User: The target is a HEAT repeat domain-containing protein from Eubacteriales: MLFSKKTPEEKMEKLVHRKAWGELSEYMFKDKEHKIALAQALGTSETEEAIDLLMELVESKDQDILEAACESLKKVGDDHNTTELLRILQTIPEENEPLRKKISETIQVLHKRG

The starting design is a 76-residue minibinder: MSEKEEKLKKLEEIRSLLARPHRKIKIGIMLLKLAARRSGSPKSEELQKMADELMEKVSEIFKVAFEIVKELEKLV

Backbone model:
Amino acid sequence: MLFSKKTPEEKMEKLVHRKAWGELSEYMFKDKEHKIALAQALGTSETEEAIDLLMELVESKDQDILEAACESLKKVGDDHNTTELLRILQTIPEENEPLRKKISETIQVLHKRG
Amino acid sequence: MSEKEEKLKKLEEIRSLLARPHRKIKIGIMLLKLAARRSGSPKSEELQKMADELMEKVSEIFKVAFEIVKELEKLV
């Protein structure tokens, strides 16, 4: 056998290709490293299911997870996603400028795509 | 803020309030389907089909909700 066990990132990317949304959704209950990898893998799919999972990851409001999810949303999201991103932005304290800027940047990118 | 702008802002808030539960319900159904597949039961395929049908029904319900919001936006 030429390959041993896949890395979590490689496994998630194959699951996205296969549209295995249940298995991908299970990562939402795992640790931060898995959620960041999930966010990155979801950025390879322009599907409603991938975008749904990305929006769940943004809602975690963890800085690293949210940033990875926003980067993927810039790739695969569209203008329909901006309404809920605005709601999430309103829930982030004004003093957390880096997160607020990341979401605002993402909203602007998605508006231009629409 | 004008009356038109205030009404549109409220409709956007309603849209968001609908979108969030819709997303969470869809994810729950995806997990139900996975649980059915992993059950090892003779009913596995039947339960997976039920989850697919549930997903379709949920989509139909929320499509109507979003259509109502869209029509209300046109009236503003």

Where do they meet?

Expert: The binder's first helix, home to every binder residue discussed here, lies across a largely acidic face of the target's helices. That face includes Asp52, Glu56, Glu59 and Glu84, alongside hydrophobic Trp21, Phe29, Leu53 and Met55. All structures and binding effects here are computed predictions, not measurements.

User: Binder Ile27 rests against target Leu53 and Glu56. Would binding be better or worse after Ile27Phe?

Expert: Far worse, by prediction. The ring meets target Ser25, Met28, Phe29 and Leu53, while binder Leu31 loses touch with target Glu26. The extra bulk probably disturbs how the helix sits.

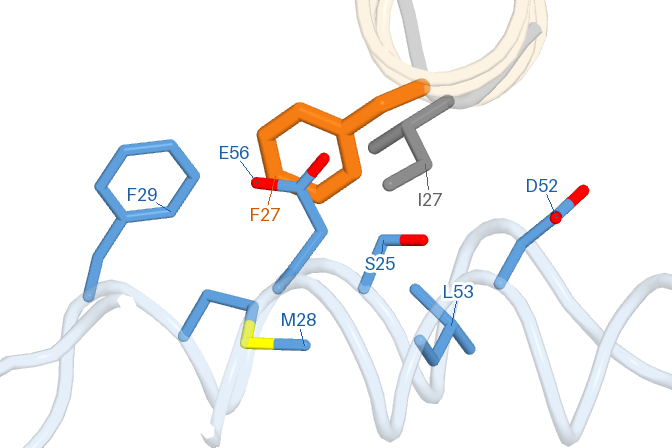
Ile27Phe, with the old side chain gray, the new one orange, and target residues including Phe29 and Leu53 blue. In every panel, a dashed line is a polar contact in that particular model; the text follows the consensus of the predictions, so the two can differ.

User: Binder Arg23 lies against target Asp52, Met55 and Glu56 and forms salt bridges with Glu56, Glu59 and Glu84. Is Arg23Ile better, worse or the same as the parent, our best design so far?

Expert: Much worse, in the model. Isoleucine still touches Asp52 and Met55 but cannot form salt bridges. Binder Glu12 also loses target Thr83, and binder Lys24 loses target Glu59, suggesting that arginine anchors a wider network.

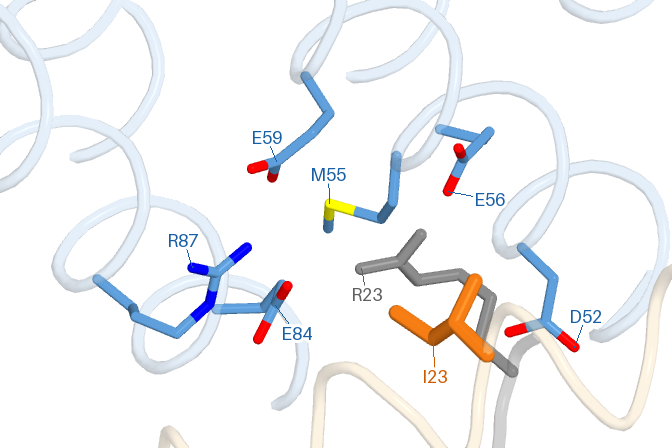
Arg23Ile beside target Glu56, Glu59 and Glu84.

User: Binder Met30 contacts target Trp21 and Glu49. Could Met30Trp boost affinity?

Expert: Yes, it is predicted to, and this mutant becomes the parent. Tryptophan keeps both contacts and adds target Leu53, so its broad ring probably covers this hydrophobic patch more fully.

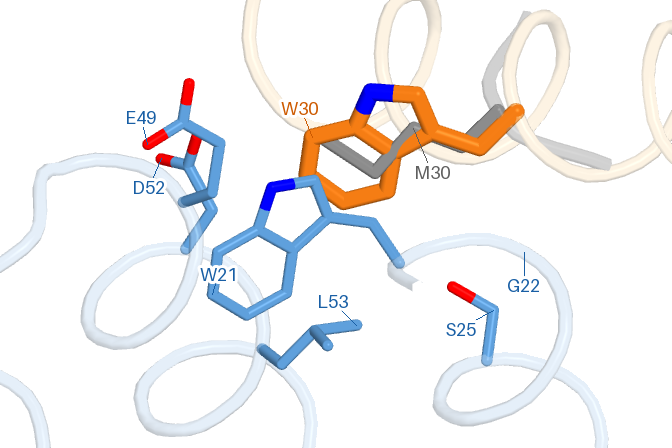
Met30Trp with target Trp21, Glu49 and Leu53.

User: Binder Leu17 has no stable target contact, while Arg23 pairs with the target's glutamates. Should Leu17Lys+Arg23Phe bind worse than the parent?

Expert: Yes, it is expected to bind far worse, and no reliable bound arrangement emerges. Losing arginine's charge is a plausible cause, but this mutant cannot separate the two swaps.

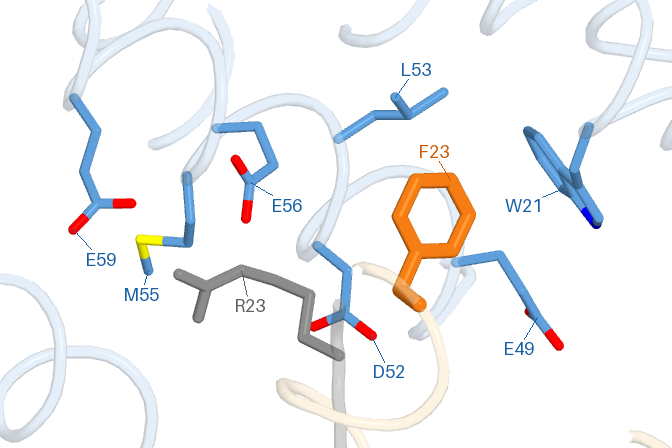
The Arg23Phe swap of this pair, with target Asp52, Met55, Glu56 and Glu59.

User: Binder Arg15 has no lasting partner on the target. Would Arg15Lys bind better or worse?

Expert: Neither; predicted binding is similar, so the parent stays. Lysine finds no partner either, and it preserves the positive charge.

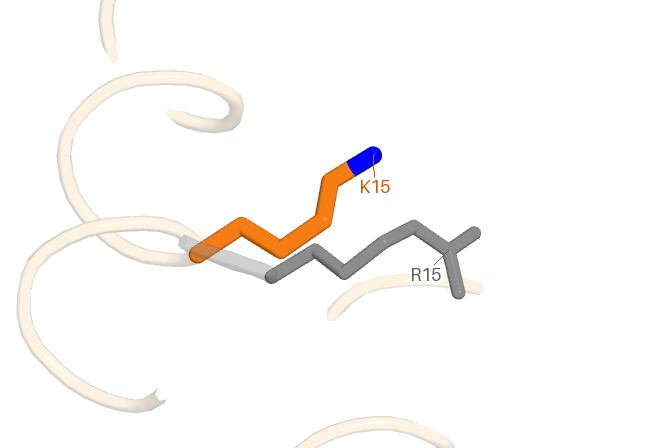
Arg15Lys, with no target residue near enough to draw.

User: Binder Glu12 touches target Thr83 and hydrogen-bonds to it. Is Glu12Met better, worse or the same?

Expert: Worse, as computed. Methionine touches target Thr83 and Leu86, but the hydrogen bond is gone. The added nonpolar contact apparently does not make up for it.

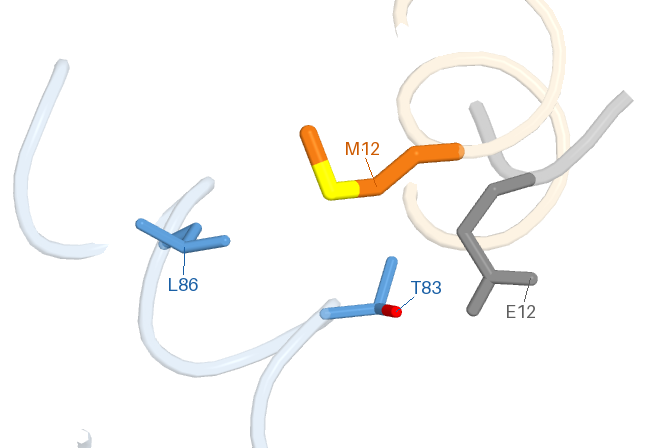
Glu12Met next to target Thr83 and Leu86.

User: In the parent, binder Ser16 hydrogen-bonds to target Arg87. Could Ser16Ala strengthen binding?

Expert: No, modelled binding stays level, and the parent is unchanged. Alanine leans against Arg87, and binder Ile27 gains contact with target Met28, perhaps offsetting the lost hydrogen bond.

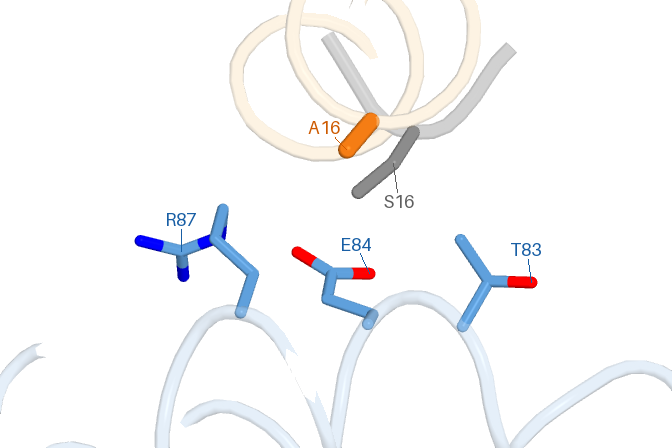
Ser16Ala near target Thr83, Glu84 and Arg87.

User: Binder Ile27 sits on target Leu53 and Glu56. Should we expect Ile27Glu to bind worse than the parent?

Expert: Yes, the prediction is far worse, with no dependable placement of the binder. A negative charge probably suits neither the hydrophobic leucine nor the acidic glutamate.

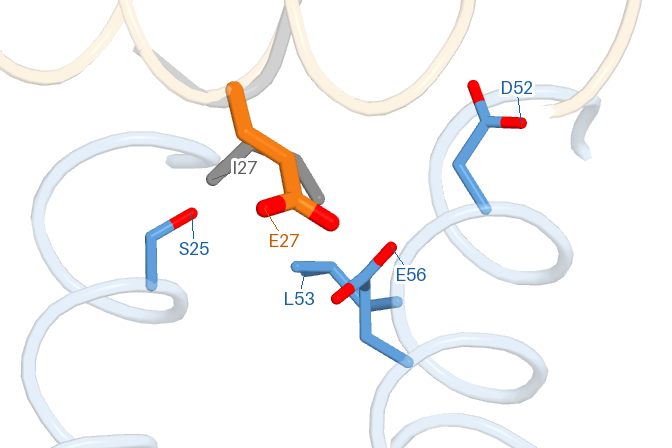
Ile27Glu laid onto the parent's pose, near target Asp52, Leu53 and Glu56.

User: Binder Arg20 has a salt bridge to target Glu59 and a backbone hydrogen bond to target Glu84. Would binding be better or worse after Arg20Asn?

Expert: Neither, it is expected to be similar, so Arg20 stays. Asparagine hydrogen-bonds to both glutamates, suggesting that a neutral polar group can serve here.

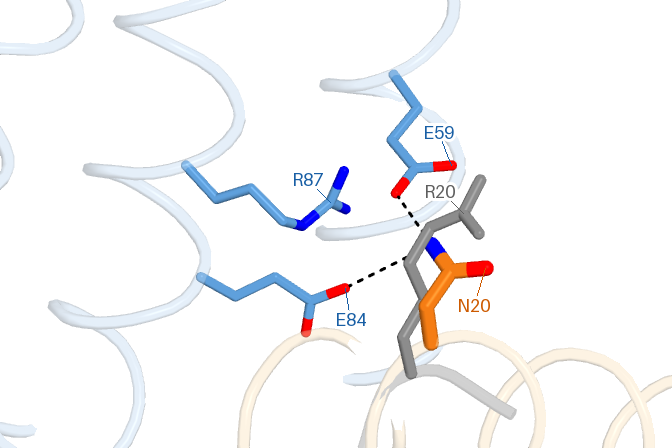
Arg20Asn with target Glu59, Glu84 and Arg87.

User: Binder Glu12 hydrogen-bonds to target Thr83, and binder Trp30 covers target Trp21, Glu49 and Leu53. How does Glu12Arg+Trp30Phe compare with the parent?

Expert: It is predicted to be much worse, and its position on the target is uncertain. The charge reversal, the smaller ring or both could be responsible.

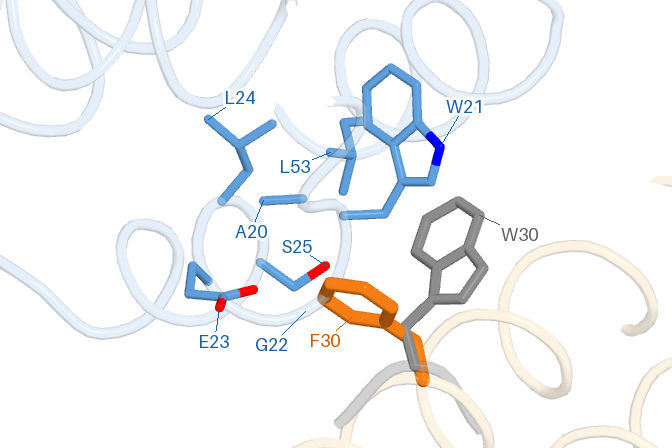
Trp30Phe from this mutant, laid onto the parent's pose near target Trp21, Ser25 and Leu53.

User: Binder Arg37 forms a salt bridge with target Glu23. Could Arg37His raise affinity?

Expert: No, computed binding holds level, and the parent is unchanged. Histidine has no consistent partner, while binder Arg20 now touches target Arg87. This outlying salt bridge seems dispensable.

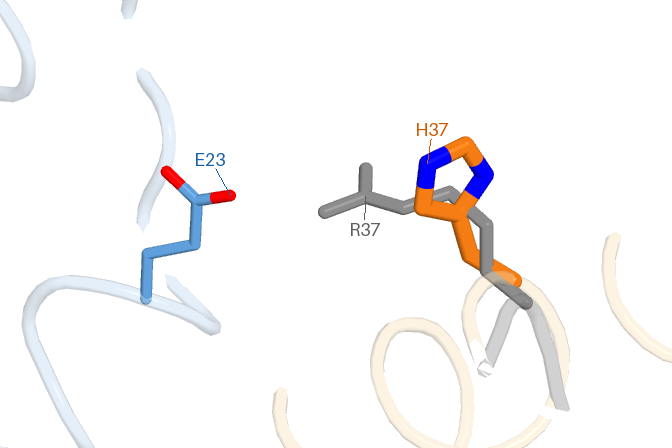
Arg37His beside target Glu23.

User: Binder Glu12 hydrogen-bonds to target Thr83, and binder Ile27 fits against target Leu53 and Glu56. Should Glu12Gln+Ile27Ala bind worse than the parent?

Expert: Yes, it is expected to bind far worse, and the binder cannot be placed with confidence. Glutamine can still form hydrogen bonds, whereas alanine gives up most of isoleucine's hydrophobic surface. That makes position 27 a plausible cause, but neither swap is isolated here.

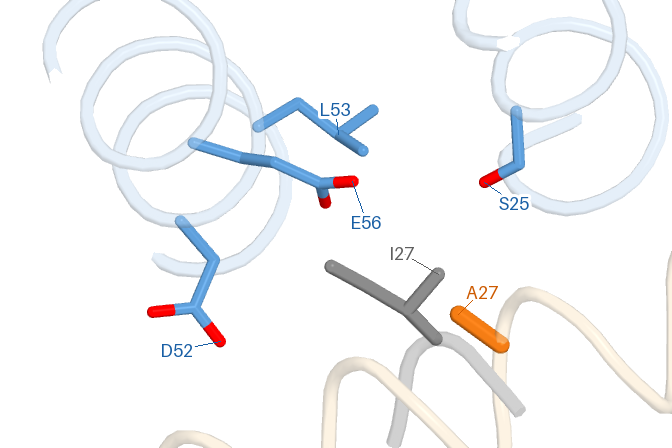
The Ile27Ala swap of this pair, with target Ser25, Asp52, Leu53 and Glu56.

User: Binder Arg23 bridges target Glu56, Glu59 and Glu84. Would binding be better or worse after Arg23Phe alone?

Expert: Far worse in the predictions. The ring touches target Asp52, Met55 and Glu84 but makes no salt bridges. Binder Arg20 shifts from target Glu59 to Glu56 and Glu84, and binder Lys24 loses Glu59. As with isoleucine, hydrophobic contact seems a poor substitute for charge. This swap alone could account for the Leu17Lys+Arg23Phe result.

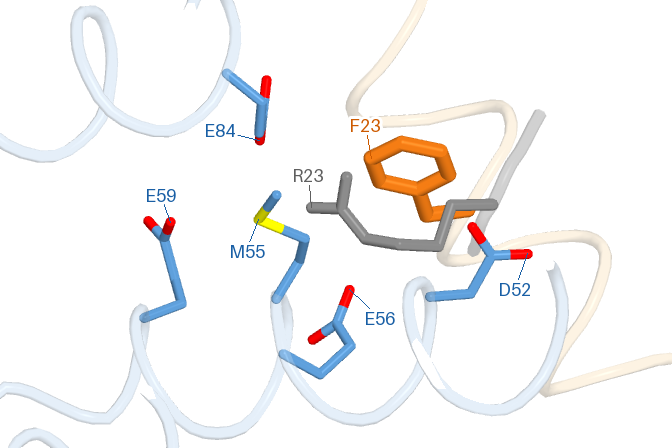
Arg23Phe with target Asp52, Met55, Glu56, Glu59 and Glu84.

User: Binder Lys26 forms a salt bridge with target Asp52. Is Lys26His better, worse or the same as the parent?

Expert: Worse, as modelled, so the lysine stays. Histidine still reaches Asp52, but through a hydrogen bond. It is shorter than lysine and mostly uncharged at neutral pH, so it is probably less attracted to this acidic part of the target.

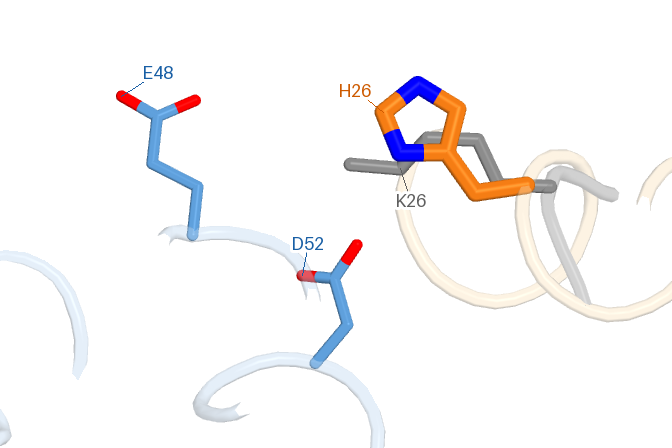
Lys26His near target Glu48 and Asp52.

User: Binder Glu13 makes no lasting contact with the target. Could Glu13Ser boost affinity?

Expert: No, binding is predicted to stay level, and the swap is not kept. Serine has no regular partner either, which suggests that this side chain contributes little to the interface.

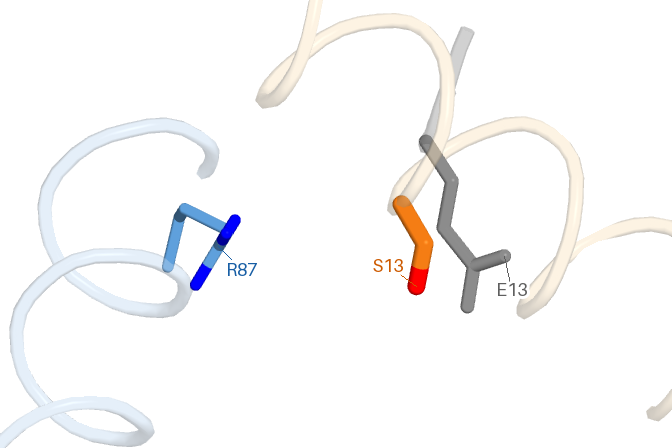
Glu13Ser with target Arg87.

User: Binder Ser16 hydrogen-bonds to target Arg87, and binder Ala19 only grazes target Glu84. Should Ser16Ala+Ala19Gln bind worse than the parent?

Expert: No, it is predicted to bind better, and this mutant becomes the parent. Ala16 rests on target Thr83, while Gln19 just brushes target His80. Since Ser16Ala alone leaves modelled binding level, the gain seems to need Ala19Gln, either by itself or together with the alanine. These light contacts do not explain the improvement.

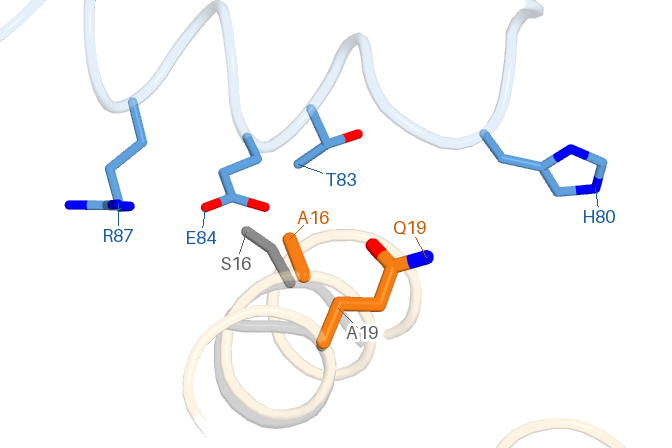
Ser16Ala+Ala19Gln with target His80, Thr83, Glu84 and Arg87.

User: Binder Ala16 now touches target Thr83, and binder Leu34 lies over target Gly22, Glu23 and Glu26. Would binding be better or worse after Ala16Val+Leu34Val?

Expert: Neither; computed binding is similar, so the parent stays. Val16 reaches target Glu84 as well as Thr83, while the shorter Val34 keeps Gly22 and Glu23 but loses Glu26. A gain and a loss may cancel, or both swaps may matter little.

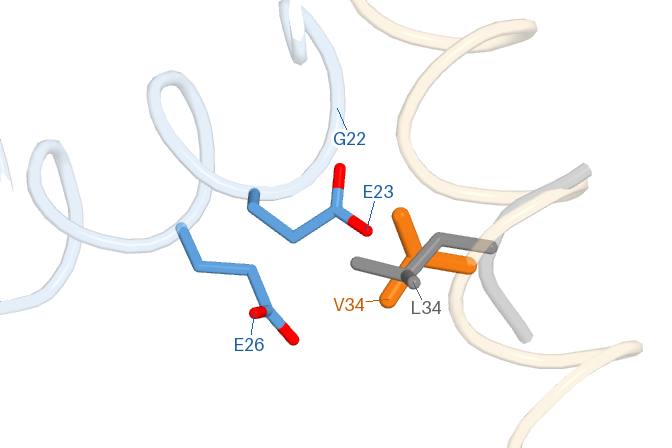
The Leu34Val swap of this pair, beside target Gly22, Glu23 and Glu26.

User: In this parent, binder Ile27 still rests against target Leu53 and Glu56. Is Ile27Glu better, worse or the same in this background?

Expert: Far worse again, by prediction. The glutamate touches target Ser25 instead of Leu53 and sits close to the like charge of target Glu56, while binder Ala16 gains contact with target Arg87. Lost hydrophobic contact and charge repulsion probably both contribute.

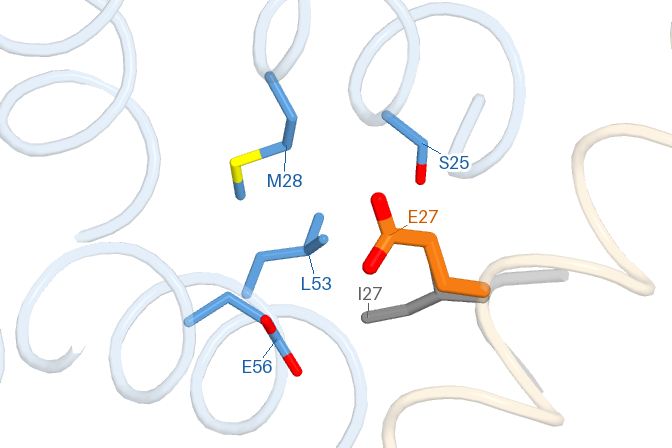
Ile27Glu with target Ser25, Met28, Leu53 and Glu56.

User: Which design comes out best overall?

Expert: The one carrying Ser16Ala+Ala19Gln+Met30Trp: MSEKEEKLKKLEEIRALLQRPHRKIKIGIWLLKLAARRSGSPKSEELQKMADELMEKVSEIFKVAFEIVKELEKLV

It is predicted to bind far better than the starting design, and its interface is modelled with confidence.

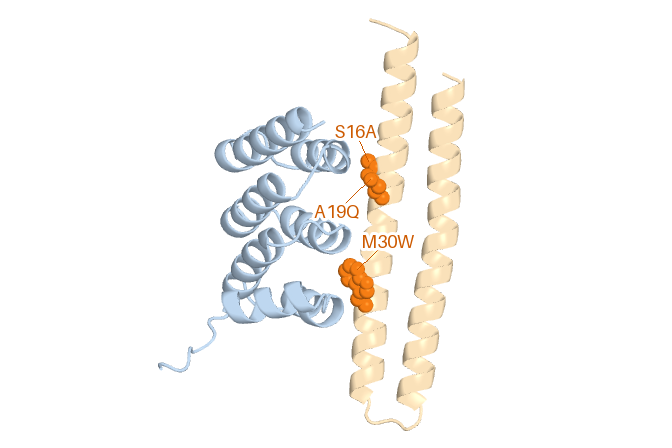
The whole final complex, with the target pale blue, the binder pale orange, and the side chains changed by Ser16Ala+Ala19Gln+Met30Trp as orange spheres.

User: What does this target want from a binder?

Expert: The predictions favor a helix that offers positive charge to the target's acidic cluster and well-fitted hydrophobic side chains to the patch beside it. Binder Arg23 appears central, bridging target Glu56, Glu59 and Glu84. Binder Lys24 shares Glu56 and Glu59, and binder Lys26, which pairs with target Glu48 and Asp52 in the final design, is preferred over histidine.

On the hydrophobic side, they favor a medium-sized aliphatic residue, isoleucine, at binder position 27 against target Leu53, and tryptophan at position 30 across target Trp21, Glu49 and Leu53. Binder Leu31 and Leu34 continue that strip. Toward the start of the helix, they favor binder Glu12 with its hydrogen bond to target Thr83, along with the pair Ala16 and Gln19. Binder positions 13, 15, 20 and 37 each tolerate the swap tried there.

The swaps to avoid, going by the predictions, are a hydrophobic residue in place of Arg23, an aromatic or acidic one in place of Ile27, and any that give up the charge of Lys26 or the hydrogen bond of Glu12. Shrinking Ile27 or Trp30 also looks risky, though that evidence comes only from double mutants.